Side-chain changes in a minibinder against a Spirochaetota MpsC domain protein

The target was the Na+-translocating membrane potential-generating system MpsC domain-containing protein from Spirochaetota, or possibly one domain of it, with this sequence: MKSDAAQLMRVAEEVLKYFYIRGSRSVKVSYDFGEERSFCAVSAKDILLEAKDEAYLRHVFDGPVQPEIANYYGTLVGRRRDELEMELVGTMAELEDLQNEEGLGVVLVLSRREMEYRSAHKK

The starting design was a minibinder of 68 residues: QEILEIFAEFTAIASEAFSEDGKYGTFTVQLEIYDVDDDDDDDDDEYIVMYAYDPFGILIATLPVLIQ

Structure prediction before any mutation:
């Protein structure tokens, strides 16, 4: 039952690591575990991402979950380690919103469908 | 690296407190890093506090971590 929650937490923790590497010293993660879909918001109000880093995050989480995409990145040996782990977790959650504005900082909102609830709710 | 593992455990414990009986819930965790730039010691690299908040935004738990 809690494997879906653990996966979303792993995704959010990888994003927190990413913001820390980008210089953040204060990262907040808010979770909302729901019946059909769960959400997390990872915010770092003390940093601002460059346009290329914002585009990277949109790429990581905006694609559909595809086994061939995950395998392809897994075979690109020699890429930076943080990029490989981020690409992997990007297949586990969907992008809901990304805010990257001066004065507001960076907020990444992700979601994940609760597969076990769907099965239990049939009928 | 070590800090992220402690944060993961802290988060997992917080999630159990707010997800009783497999019920769904809301909580917030925060990692705050204080850069103690004091020249008394070379071991004062970072001071870290982890916070957990309930659905009403009330602080429920803290975990200070001293990094050497």

The site combined an exposed strand edge with the face of a neighbouring helix. The binder's first strand paired with that edge, its Gly25, Phe27, Val29, Leu31 and Ile33 forming backbone hydrogen bonds with target Phe33, Tyr31, Val29, Val27 and Arg25, respectively. Alongside, the binder's first helix placed Leu4 against target Lys17, Phe7 against target Leu16, and Thr11 against target Met9 and Tyr31. All structures and outcomes described here were predicted by computation, and none was checked by experiment.

Round 1 introduced A8L in the binder's first helix, and predicted affinity stayed about the same. Ala8 had only grazed target Glu13, whereas the longer leucine rested against it. A hydrophobic group may gain little from meeting a charged residue, even when there is room for it. The starting design was retained.

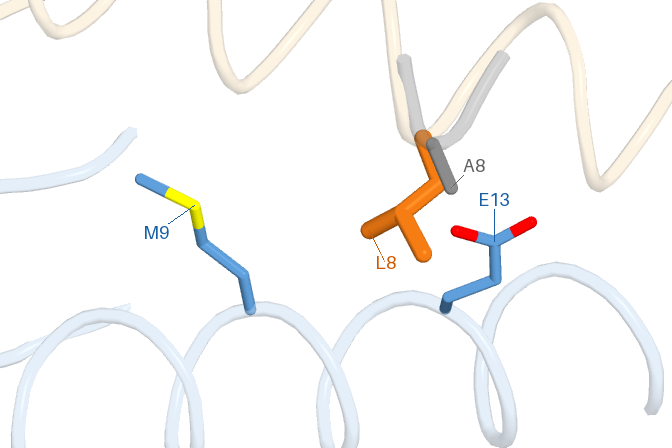
A8L is shown with the old side chain in gray, the new one in orange, and target Met9 and Glu13 in blue. Throughout, dashed lines are the polar contacts of just the one model drawn; some don't hold up in repeat predictions, and the text doesn't count them.

In round 2, the strand substitution T28N was predicted to impair binding. Like threonine, asparagine lay against target Lys28 and Ser30 and hydrogen-bonded to the serine. Nearby, however, binder Thr26 exchanged its hydrogen bond to target Asp32 for simple packing. Threonine branches at its beta carbon and suits strands better than asparagine does, so a less stable binding strand was a plausible cause. Thr28 stayed.

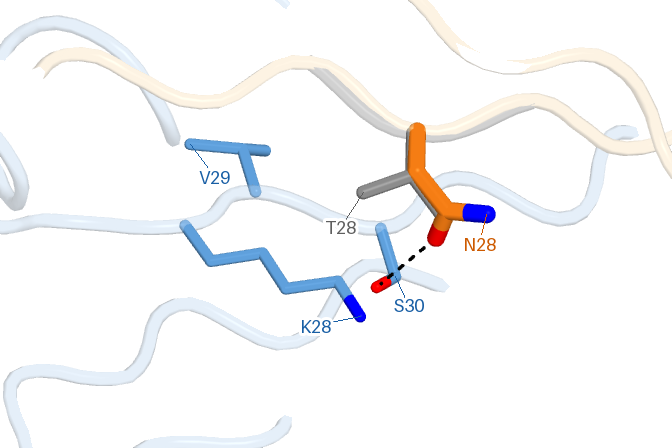
T28N appears beside target Lys28, Val29 and Ser30.

Round 3 tested Y24V, in the loop leading into the binder's first strand, and it scored level with the starting design. Tyrosine had spread across target Phe33, Gly34 and Glu35, while valine reached only Phe33. The ring's wider coverage apparently contributed little, and the substitution was not adopted.

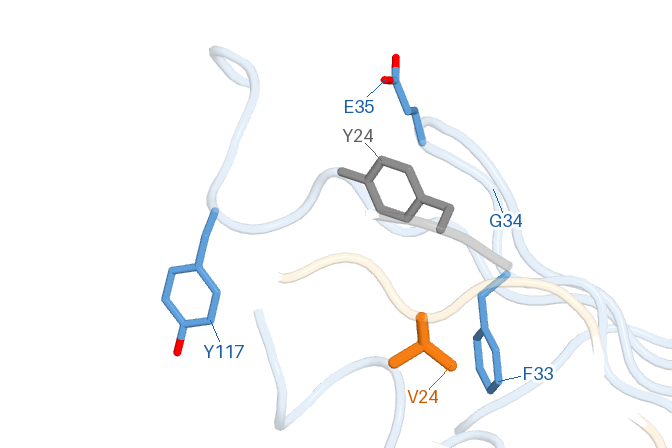
Y24V is drawn with target Phe33, Gly34, Glu35 and Tyr117.

Round 4 put Y24K at the same position, with little change in predicted affinity. The long lysine side chain covered target Phe33, Gly34 and Glu35, as tyrosine had. Its positive charge might have complemented the glutamate, but no salt bridge appeared. The binder kept Tyr24.

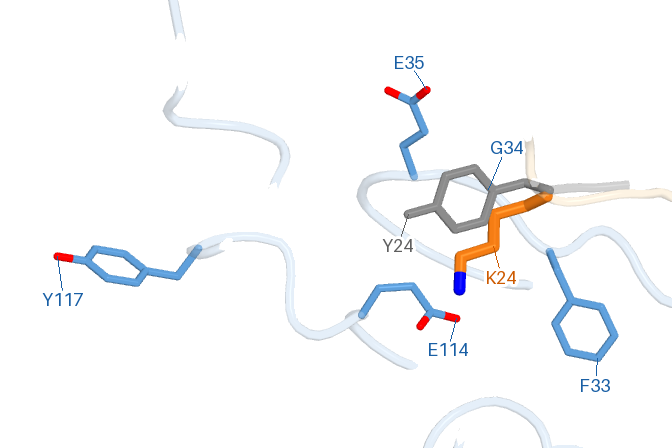
Y24K is seen among target Phe33, Gly34, Glu35, Glu114 and Tyr117.

With S15Y in round 5, predicted affinity rose. From its place in the binder's first helix, the small serine had packed only against target Met9. Tyrosine preserved that contact and extended to target Met1, Ala5 and Phe33, spanning the amino terminus, the helix and the edge strand. These side chains are all nonpolar, and covering them with a broad aromatic ring probably accounted for the gain. This variant became the best design so far.

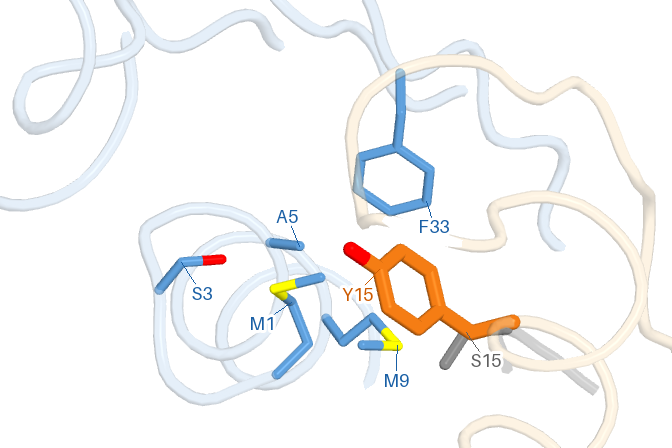
S15Y is shown with target Met1, Ser3, Ala5, Met9 and Phe33.

Round 6 added T26M to the Tyr15 design and was predicted to leave binding essentially unchanged. On the binder's strand, Thr26 had hydrogen-bonded to target Asp32, whereas methionine simply leaned on that residue. Either the new packing made up for the bond or the bond had been worth little, as often happens where water competes. Methionine was not carried forward.

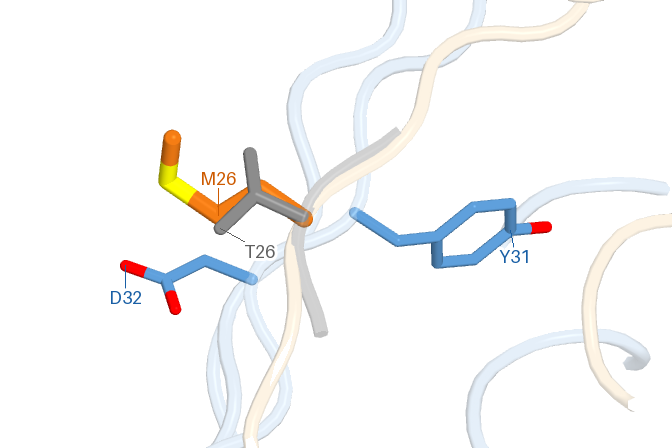
T26M appears next to target Tyr31 and Asp32.

In round 7, I33L scored about the same as the best design so far. At this end of the binder's strand, both isomers nestled against target Tyr20 and Arg25 and held the backbone hydrogen bond to that arginine. The site seemed indifferent to where the side chain branched, and Ile33 remained.

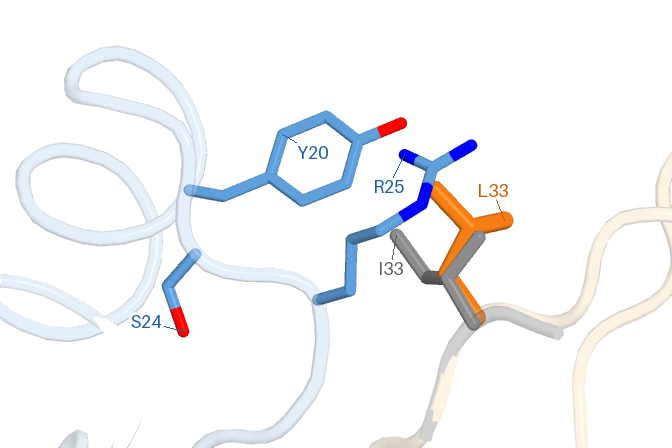
I33L is pictured with target Tyr20, Ser24 and Arg25.

Round 8 tried T26R, which was predicted to improve binding. Arginine lay against target Asp32 in place of the threonine's hydrogen bond, and elsewhere binder Glu46 lost its salt bridge with target Arg25. The contacts alone did not explain the gain. Since neutral methionine had also packed there without benefit, attraction between the positive arginine and the negative aspartate was a reasonable inference, although no salt bridge between them was seen. Arg26 joined Tyr15 in the best design so far.

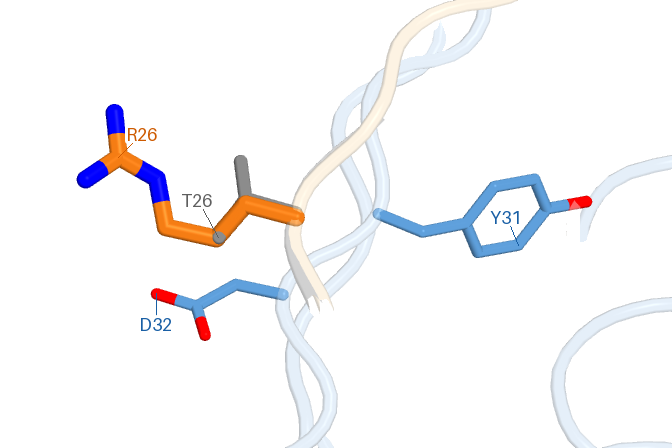
T26R is drawn beside target Tyr31 and Asp32.

The loop substitution K23Y, in round 9, made no appreciable difference to predicted affinity. Neither lysine nor tyrosine at this binder position kept a consistent contact with the target, so the new ring presumably had no surface to cover. It was set aside.

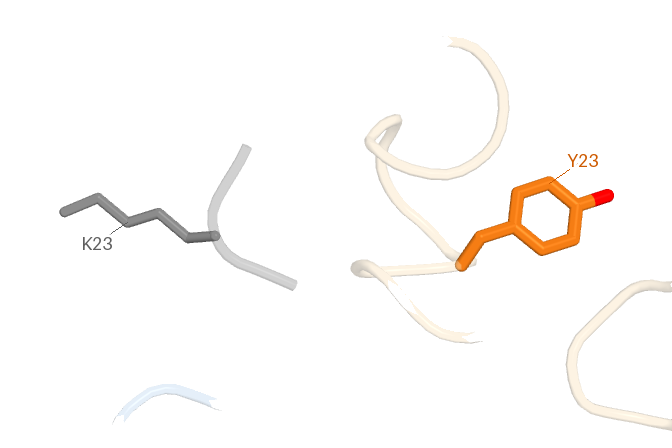
K23Y is shown with the old binder superimposed on the new pose and no target residue near enough to draw.

Round 10 returned to Y24K, now with Tyr15 and Arg26 in the binder, and predicted affinity held steady. In this background Tyr24 had hydrogen-bonded to target Glu35, while lysine merely brushed target Phe33. The contacts differed from those in round 4 but the outcome matched, suggesting that the interface depended little on this side chain. Tyrosine was again retained.

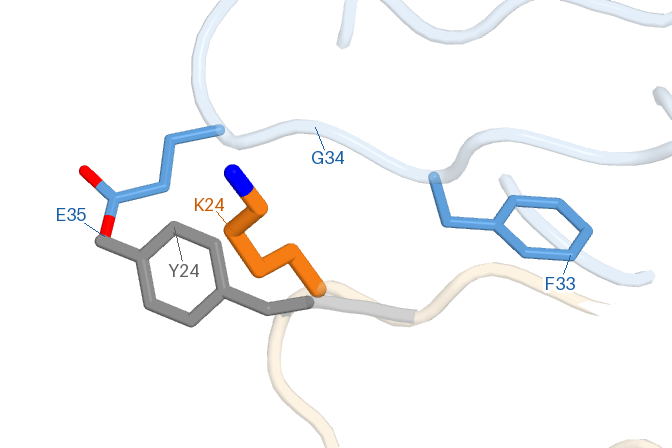
Y24K appears with target Phe33, Gly34 and Glu35.

In round 11, S19E scored below the best design so far. Ser19, in a binder loop, had made no lasting contact with the target, and glutamate only just reached target Lys2. So faint an encounter between opposite charges did not explain the loss, which may instead have come from a change in the loop's preferred shape. The substitution was dropped.

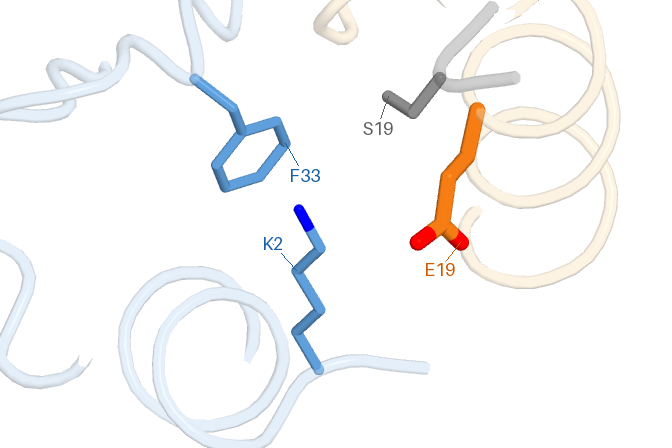
S19E is pictured with target Lys2 and Phe33.

Round 12 made I3V near the start of the binder's first helix, and predicted affinity fell. Neither residue engaged the target consistently, so the contacts offered no explanation. Valine is smaller and less favourable in helices, and it might have weakened the binder's own structure beside Leu4, which did meet the target. Ile3 was kept.

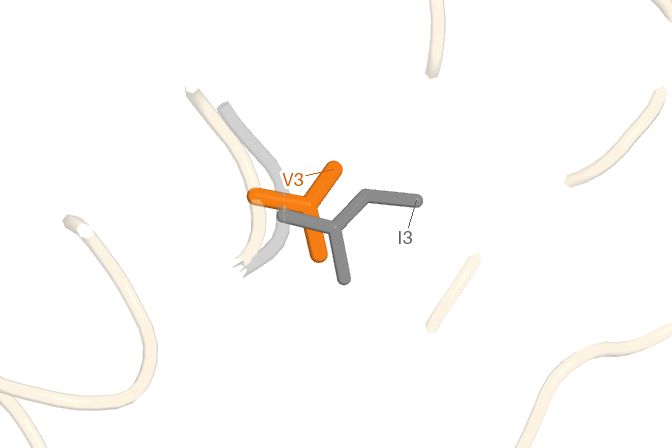
I3V is shown without target residues, as none lay close enough to draw.

A12L, in round 13, was predicted neither to boost nor to diminish binding. Ala12 in the binder's first helix had scarcely reached target Met1, and leucine settled against it. The pairing was chemically compatible, but a terminal residue is often mobile and may offer little as a sole partner. The design kept its alanine.

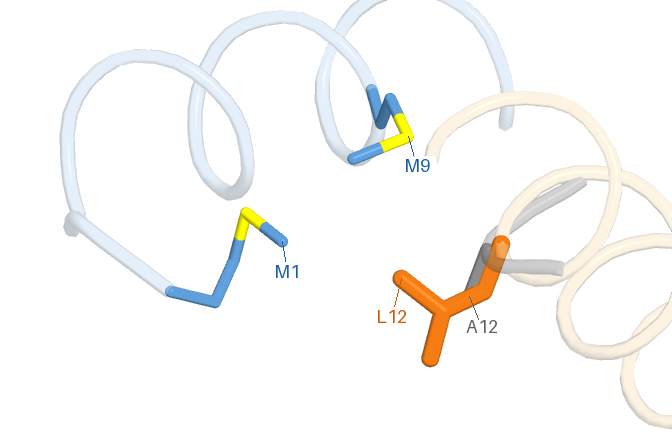
A12L is seen beside target Met1 and Met9.

Round 14 reversed a charge on the binder's strand with R26D, which was predicted to diminish binding. Aspartate packed against target Asp32 as arginine had, but now two negative groups were neighbours. An electrostatic reading fitted the whole series at this position: neutral threonine and methionine were comparable, arginine scored above threonine, and aspartate scored below arginine. Arg26 stayed in place.

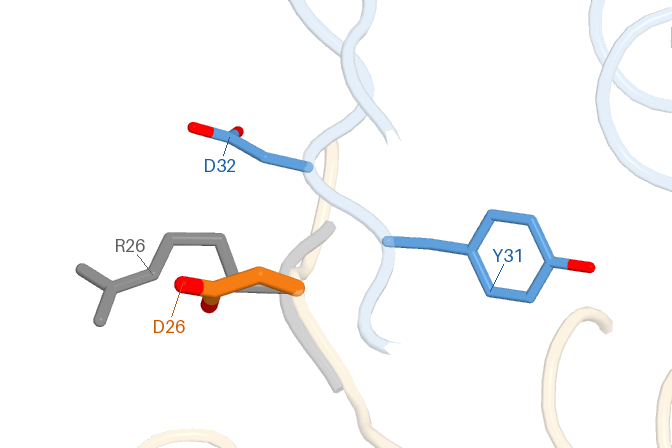
R26D is drawn with target Tyr31 and Asp32.

In round 15, G25D left predicted affinity roughly where it had been. The backbone hydrogen bond from the start of the binder's strand to target Phe33 survived. The new carboxylate came near the like charge of target Asp32, while binder Phe27 gained contact with target Met9. These effects may have offset each other, or both may have been small. Gly25 was retained.

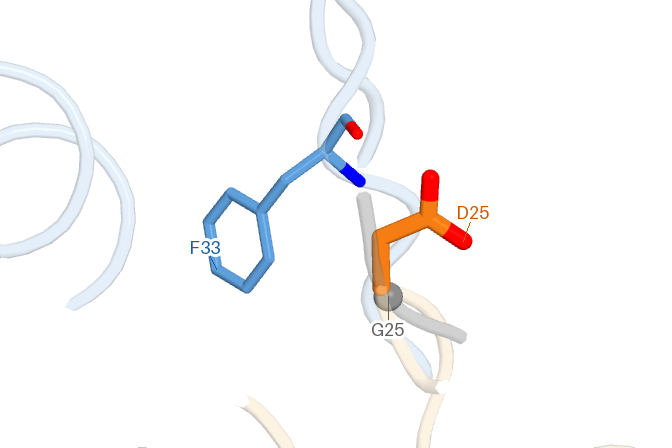
G25D appears alongside target Phe33.

Round 16 tested L31I, which scored on a par with the best design so far. Isoleucine maintained the strand's backbone hydrogen bond with target Val27 but gave up the leucine's contact with target Leu16. That contact may have been dispensable, or isoleucine's preference for strands may have compensated. The binder kept Leu31.

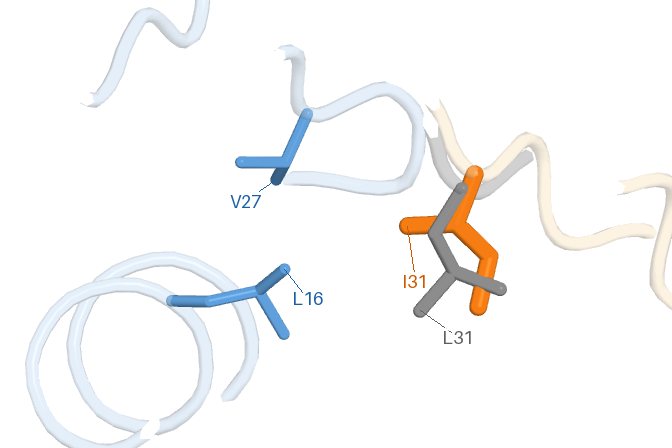
L31I is shown with target Leu16 and Val27.

With A12E in round 17, predicted affinity was lower. Glutamate rested on target Met1, which the binder's alanine had only skimmed. Leucine had made the same contact without penalty, so charge was a likelier cause than size. A carboxylate pressed against a nonpolar side chain can lose favourable interactions with water and receive little in return. Ala12 remained.

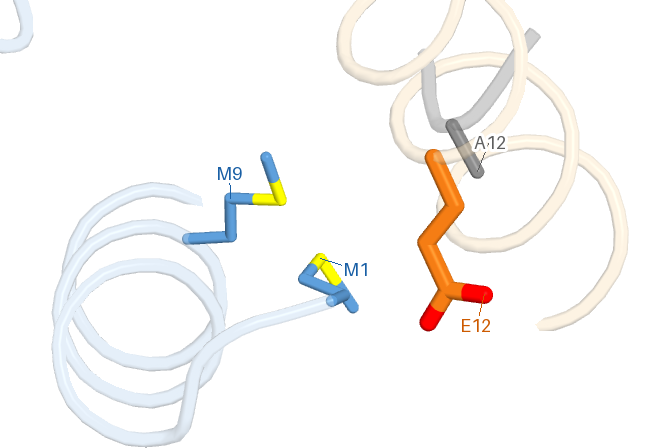
A12E is pictured beside target Met1 and Met9.

Round 18 introduced V29A in the middle of the binder's first strand and was predicted to impair binding. The backbone pairing with the target's own Val29 persisted, and binder Phe27 gained contact with target Met9, so no lost contact accounted for the result. Alanine has less hydrophobic bulk and a weaker preference for strands, and it probably supported the paired strand less well. Valine was kept.

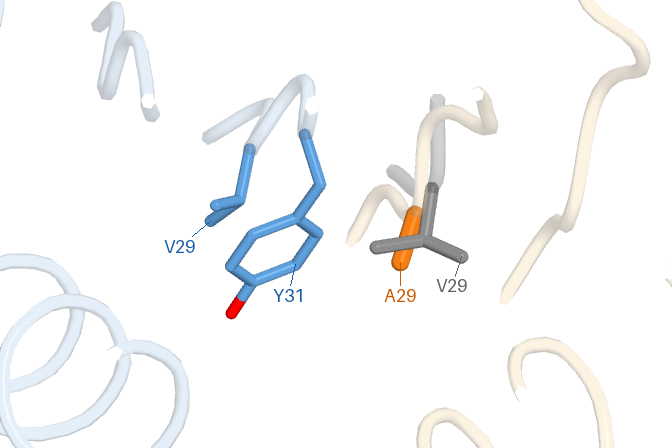
V29A is drawn with target Val29 and Tyr31.

The best design overall carried S15Y/T26R and scored far above the starting design, with a confidently predicted interface. Its sequence was: QEILEIFAEFTAIAYEAFSEDGKYGRFTVQLEIYDVDDDDDDDDDEYIVMYAYDPFGILIATLPVLIQ

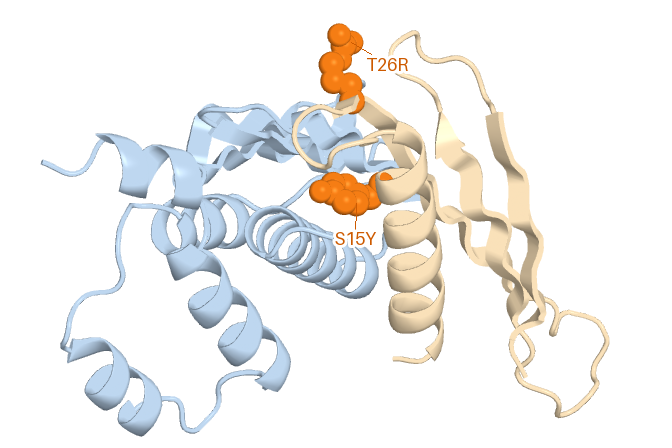
The whole final complex is shown with the target in pale blue, the binder in pale orange, and the S15Y/T26R side chains as orange spheres.

Taken together, the predictions favoured a binder that paired a well-supported strand with the target's edge from Arg25 to Phe33 and laid a helix over the adjacent nonpolar surface. On that helix, position 15 benefited from a large aromatic side chain reaching target Met1, Ala5, Met9 and Phe33. On the strand, position 26 did best with positively charged arginine beside target Asp32, and positions 28 and 29 with beta-branched threonine and valine. Binder positions 31 and 33 accepted either leucine or isoleucine. Binder Leu4, Phe7, Thr11 and Phe27 supplied further packing, and Gln30 and Glu32 hydrogen-bonded to target Ser26, but none of these was varied, so their preferences remained unknown.

The predictions disfavoured acidic residues at binder positions 12, 19 and 26, poorer strand formers at 28 and 29, and the shortening of Ile3 to valine. Leucine at binder position 8 or 12 and the changes at loop positions 23 and 24 brought no advantage. Larger side chains raised predicted affinity where their chemistry matched a suitable part of the target, with an aromatic ring over the broad nonpolar patch and a positive charge beside the aspartate on the edge strand.